The target was a BLUF domain-containing protein from Cyanophyceae.

Target sequence: MGWVMGLYRMTYISRAVPGLGYNDLRDIMGKSEVNNSHVGLTGLLCFGNSIFLQILEGSRQAISHTYHRILQDPRHHSAEIIAFDPVLQREFVQWSMKLVQIDEDSPEKMRRLYLKYSGEVAFMPETMTPAQCLQFMIDIDPARSGVKV

Starting minibinder sequence: SEELYFLIVFIRKRIRNAKKEGKDQEGLRALQELKQEAENASDEDLESFEERYEAASEAVERRAEERRRRAQ

All structures and binding effects were computed rather than measured, and may be mistaken.

## Round 1: L7E and K20Y

In the binder's first helix, L7 lay against target Y22, while K20 had no lasting contact. L7E with K20Y left the predicted hold on the target far looser than that of the starting design, which remained the incumbent (the best design so far). No reliable pose emerged, perhaps because a charge replaced leucine beside an aromatic ring.

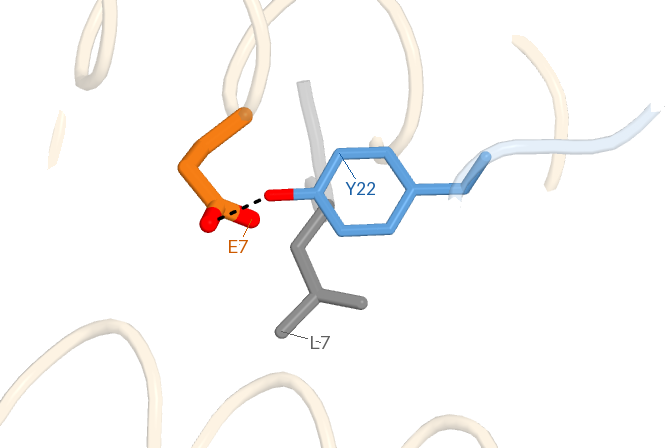
L7E beside target Y22, with the old side chain gray, the new one orange and target residues blue. Each close-up shows one of several predicted models, with close polar atoms joined by dashes; the text follows the consensus of the predictions, so the two can differ.

## Round 2: L7H, V9P and R16E

Binder L7 touched target Y22, V9 touched target L99, and R16 formed salt bridges with target D103 and D105. The predicted effect of L7H, V9P and R16E was to weaken binding greatly. The variant could not be placed reliably. Proline may have disrupted the helix, and glutamate may have repelled the aspartates.

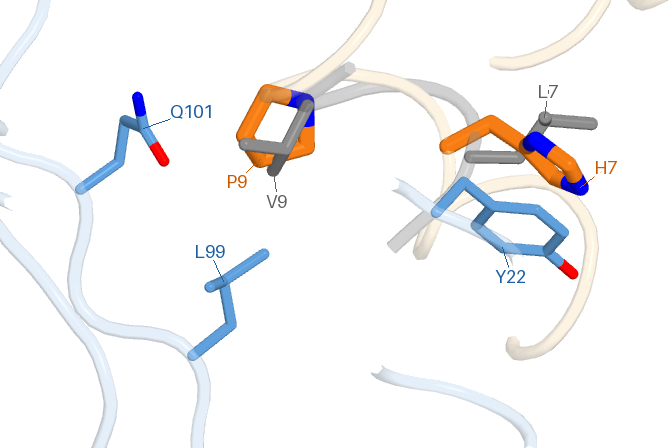
V9P and L7H, overlaid on the earlier pose, with target Y22, L99 and Q101.

## Round 3: F6W and A56I

Binder F6 rested on target Y22, L25, M29, M97 and L99; A56, in the third helix, had no stable contact. Carrying F6W and A56I, the design was predicted to bind more strongly, and it became the incumbent. W6 kept all those partners except M29, while binder F10 gained target I102 and K13 paired with target D103. The larger ring plausibly suited this hydrophobic patch, although I56, still without contacts, may have contributed indirectly.

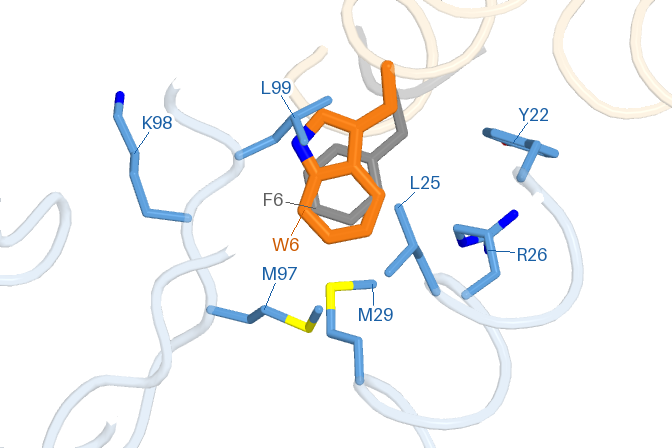
F6W among target Y22, L25, M29, M97 and L99.

## Round 4: L7F and E50R

Binder L7 and E50 both touched target Y22, with E50, in the third helix, also hydrogen-bonding to it and pairing with target R26. L7F and E50R made for a much worse predicted binder, with no dependable pose. Setting one arginine against another was a plausible cause.

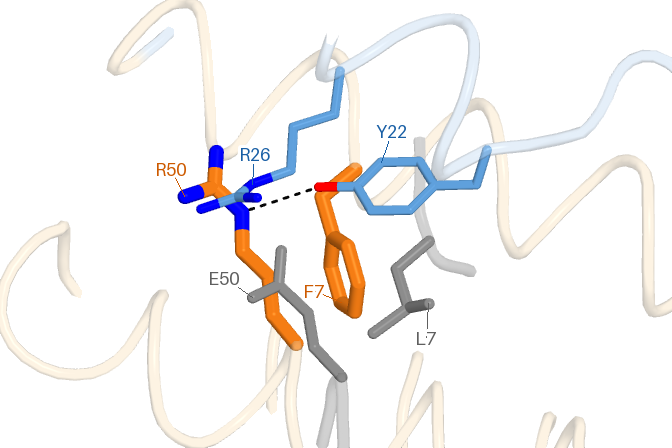
E50R and L7F with target Y22 and R26.

## Round 5: R12E and E50N

In the incumbent, R12 and E50 formed salt bridges with target D105 and R26, respectively. With R12E and E50N, predicted engagement of the target waned. N50 preserved the hydrogen bond to target Y22, but both salt bridges disappeared, as did binder contacts with target I102 and D103. Poorer charge pairing probably contributed.

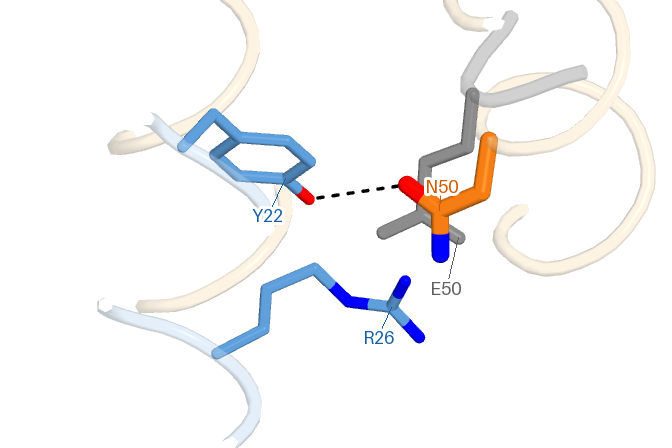
E50N beside target Y22 and R26.

## Round 6: L7N and F10K

Binder L7 adjoined target Y22, and F10 covered target G21, Y22, L25 and I102. L7N with F10K left the modelled hold much looser than the incumbent's, and the pose was unresolved. Two packing side chains around target Y22 had been lost, apparently without compensation.

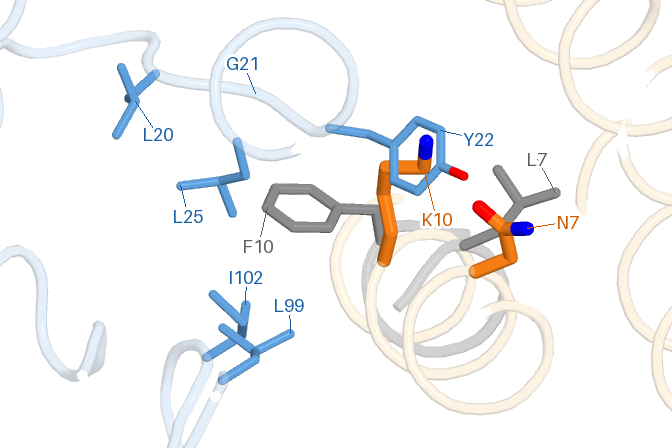
F10K and L7N, overlaid on the earlier pose, with target G21, Y22, L25 and I102.

## Round 7: E2D, E3R and V9R

Binder E2 grazed target K98 and L99, E3 lay against target R26 and M29, and V9 now touched target I102. What E2D, E3R and V9R did to predicted binding was weaken it. D2 only brushed target K148, R3 retained M29 alone, and R9 moved to target Q101. Binder F10, K13 and E54 lost contacts with target I102, D103 and N23, respectively. These scattered losses may have mattered, but implicated no single substitution.

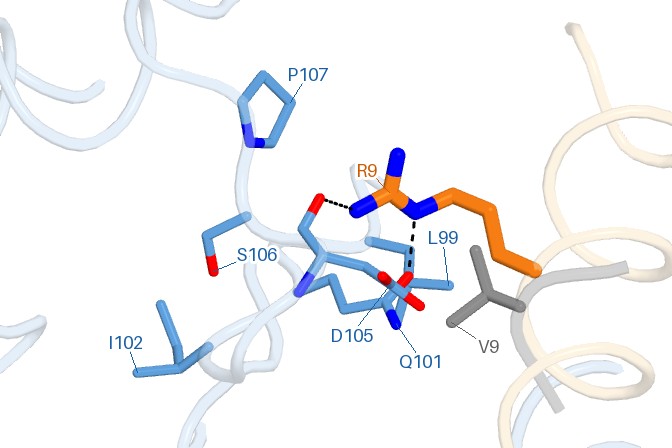
V9R near target L99, Q101, I102 and D105.

## Round 8: E3Q and F10V

Binder E3 contacted target R26 and M29, while F10 spanned target G21, Y22, L25 and I102. Carrying E3Q and F10V, the design was expected to bind far more weakly than the incumbent. No credible pose was found. Valine, which favors helices poorly, may have replaced neither the ring's packing nor supplied a polar alternative.

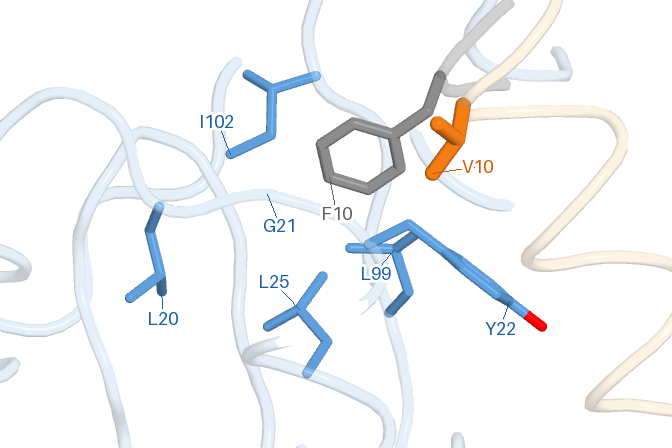
F10V with target G21, Y22, L25 and I102.

## Round 9: F10L and R16S

Binder F10 occupied the patch beside target Y22, and R16 paired with target D103 and D105. Against the target, F10L and R16S made for a far worse computed binder, of uncertain placement. Serine could not sustain the salt bridges, and leucine may have fitted the patch less well.

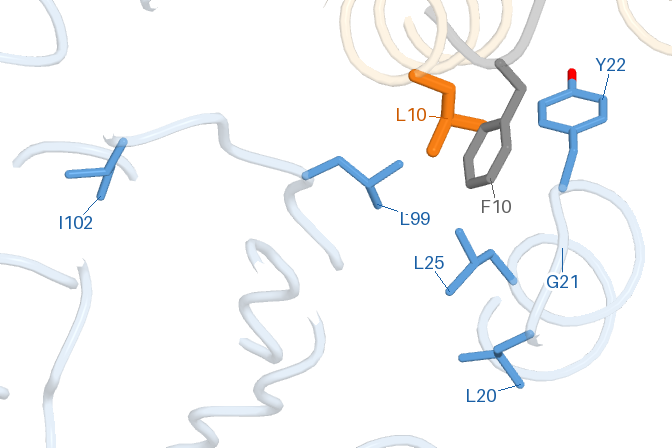
F10L near target G21, Y22, L25 and I102.

## Round 10: L7W, R16I and E54N

Binder L7 touched target Y22, R16 bridged the two target aspartates, and E54 hydrogen-bonded to target N23. Predicted engagement by the L7W, R16I and E54N variant declined. The pose shifted, with W7 spreading across target G21, Y22 and N23, while I16 and N54 made only glancing contacts. Binder E50 also lost its hydrogen bond to target Y22. Broader packing apparently failed to repay the lost polar interactions.

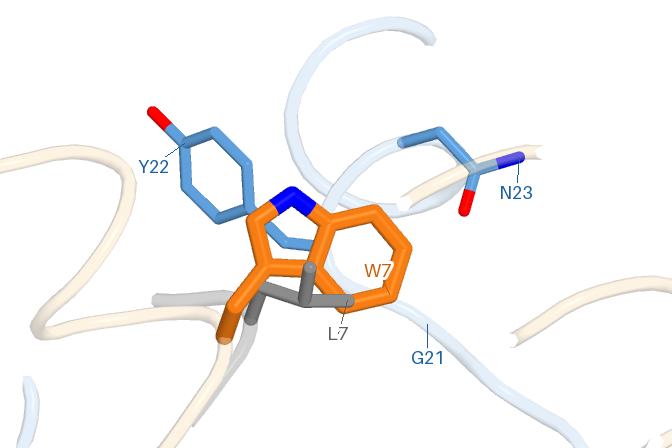
L7W with target G21, Y22 and N23, the old binder overlaid on the new pose.

## Round 11: Y5K, V9Y and L46Q

Binder V9 rested on target I102, whereas Y5 skimmed target P107 and L46 skimmed target Y22 and R26. Y5K, V9Y and L46Q loosened the predicted hold greatly, leaving no trustworthy pose. A rigid ring at position 9 may have crowded the interface, but these sparse contacts explained little.

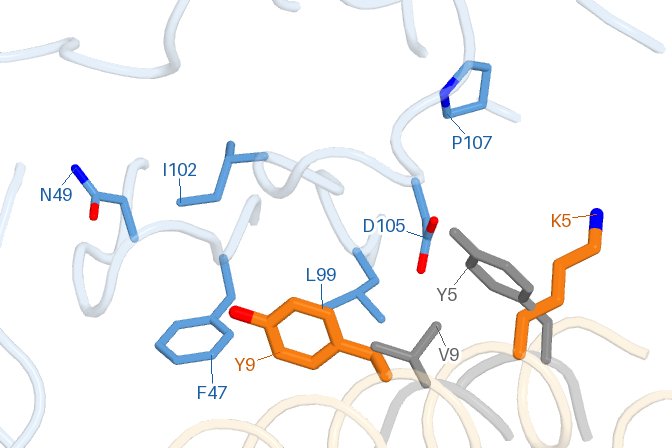
V9Y and Y5K with target L99, I102, D105 and P107.

## Round 12: E2W and F10L

Binder E2 lay at the fringe of target K98 and L99, and F10 sat against target G21, Y22, L25 and I102. The computed effect of E2W and F10L was to weaken binding sharply, with no settled pose. A second loss involving F10L cast suspicion on leucine, although it was never tested alone.

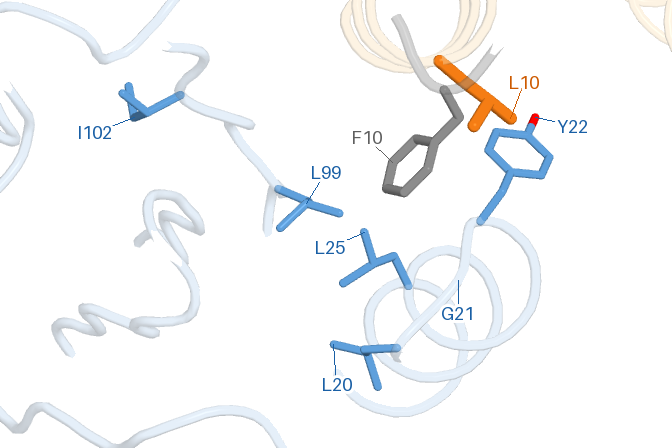
F10L beside target G21, Y22, L25 and I102.

## Round 13: E2L and K13H

Binder E2 lightly touched target K98 and L99, while K13 paired with target D103. Carrying E2L and K13H, the design was predicted to be a much weaker binder and could not be positioned reliably. Each substitution removed a charge complementary to a nearby target residue, which may have been costly.

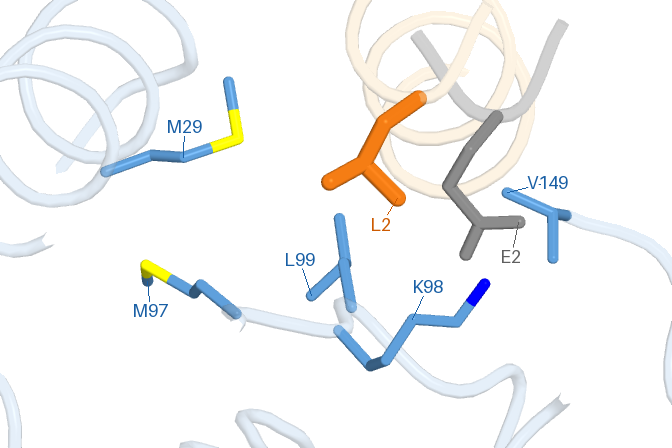
E2L near target M97, K98 and L99.

## Round 14: E2D, V9R and F10D

Binder E2 bordered target K98 and L99, V9 touched target I102, and F10 covered target G21, Y22, L25 and I102. E2D, V9R and F10D made for a better predicted binder, which became the incumbent.

In a shifted pose, D10 hydrogen-bonded to the backbone of target Y22, and R9 lay against target I102. D2 formed a salt bridge with target K98 and a hydrogen bond to Q101. Binder Y5 gained hydrogen bonds to target D105 and the I102 backbone, although the salt bridges to target D103 were lost. Aspartate readily accepts hydrogen bonds from backbone amides, which may explain how it differed from lysine, valine and leucine at position 10. Since E2D and V9R had also appeared in round 7, their value seemed to depend on context.

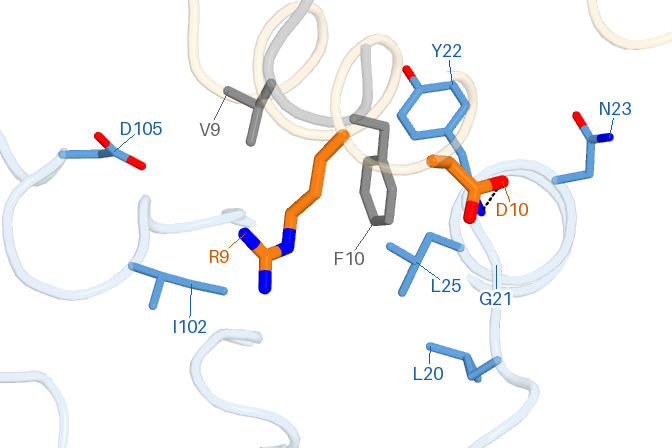
F10D and V9R with target G21, Y22, N23 and I102.

## Round 15: Y5F, L7F and E50V

Binder Y5 hydrogen-bonded to target I102 and D105, L7 touched target Y22, and E50 held both target Y22 and R26. With Y5F, L7F and E50V, modelled engagement fell steeply and no convincing pose remained. Removing the tyrosine hydroxyl and the glutamate carboxylate probably cost polar anchors on both helices.

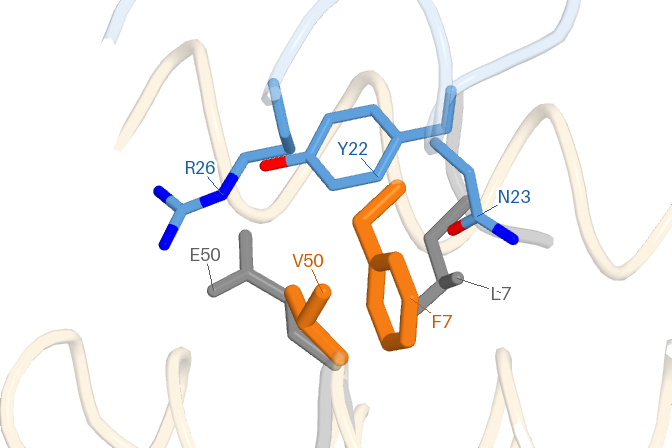
E50V and L7F with target Y22, N23 and R26.

## Round 16: E3R and E54F

In the incumbent, E3 touched target Y22 and E54 paired with target R26. E3R with E54F left the predicted hold tighter, and both were retained. F54 settled against target N23, while R3 touched target M29 but approached the like-charged R26. The new packing may have outweighed that repulsion and the lost salt bridge, though the contacts did not clearly explain the gain.

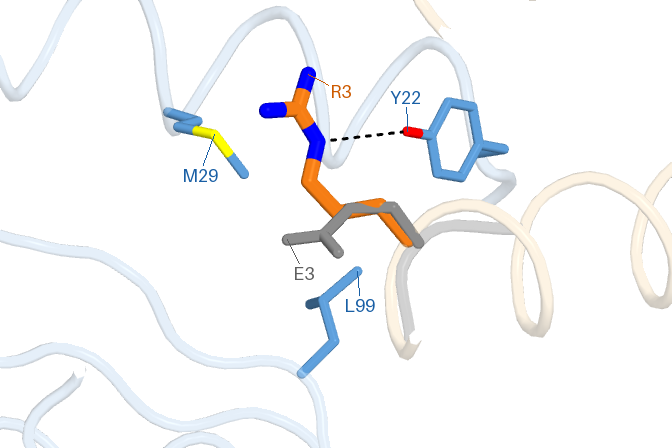
E3R with target Y22, M29 and L99.

## What the predictions favored

The round 16 design was the best overall, predicted to bind far better than the start through a confidently modelled interface. It carried E2D, E3R, F6W, V9R, F10D, E54F and A56I.

Final sequence: SDRLYWLIRDIRKRIRNAKKEGKDQEGLRALQELKQEAENASDEDLESFEERYFAISEAVERRAEERRRRAQ

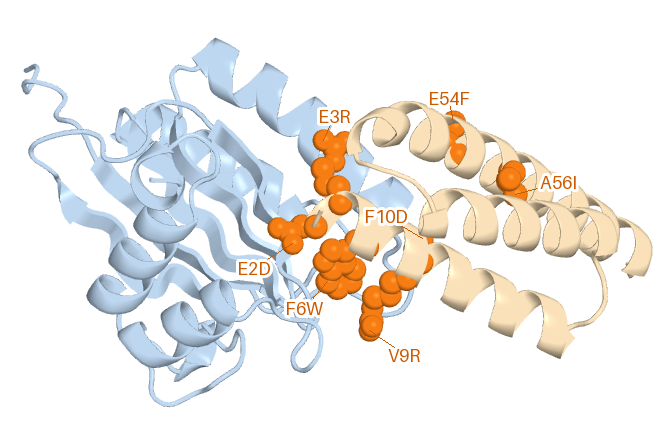
The final complex, with the target pale blue, the binder pale orange and side chains differing from the start as orange spheres.

The predictions favored a large aromatic at binder position 6, where tryptophan ultimately contacted target Y22, F47, L99 and I102 and hydrogen-bonded to the V100 backbone. Target Y22 was further enclosed by binder L7, D10 and E50, the last also pairing with target R26. Along target K98 to D105, the favored partners were an acid at binder position 2, a hydrogen-bonding tyrosine at 5 and an arginine packing at 9. Binder Y53, F54 and S57 gathered around target N23.

Because substitutions always came in combination, the cautions remained inferences. Every variant replacing binder L7 or E50 fared worse, as did those with lysine, valine or leucine at position 10, proline or tyrosine at 9, or a hydrophobic residue at 2. Variants replacing R12, K13 or R16 also lost ground, although these residues lay outside the final interface. Overall, the predictions favored an aromatic anchor surrounded by well-placed hydrogen bonds and salt bridges.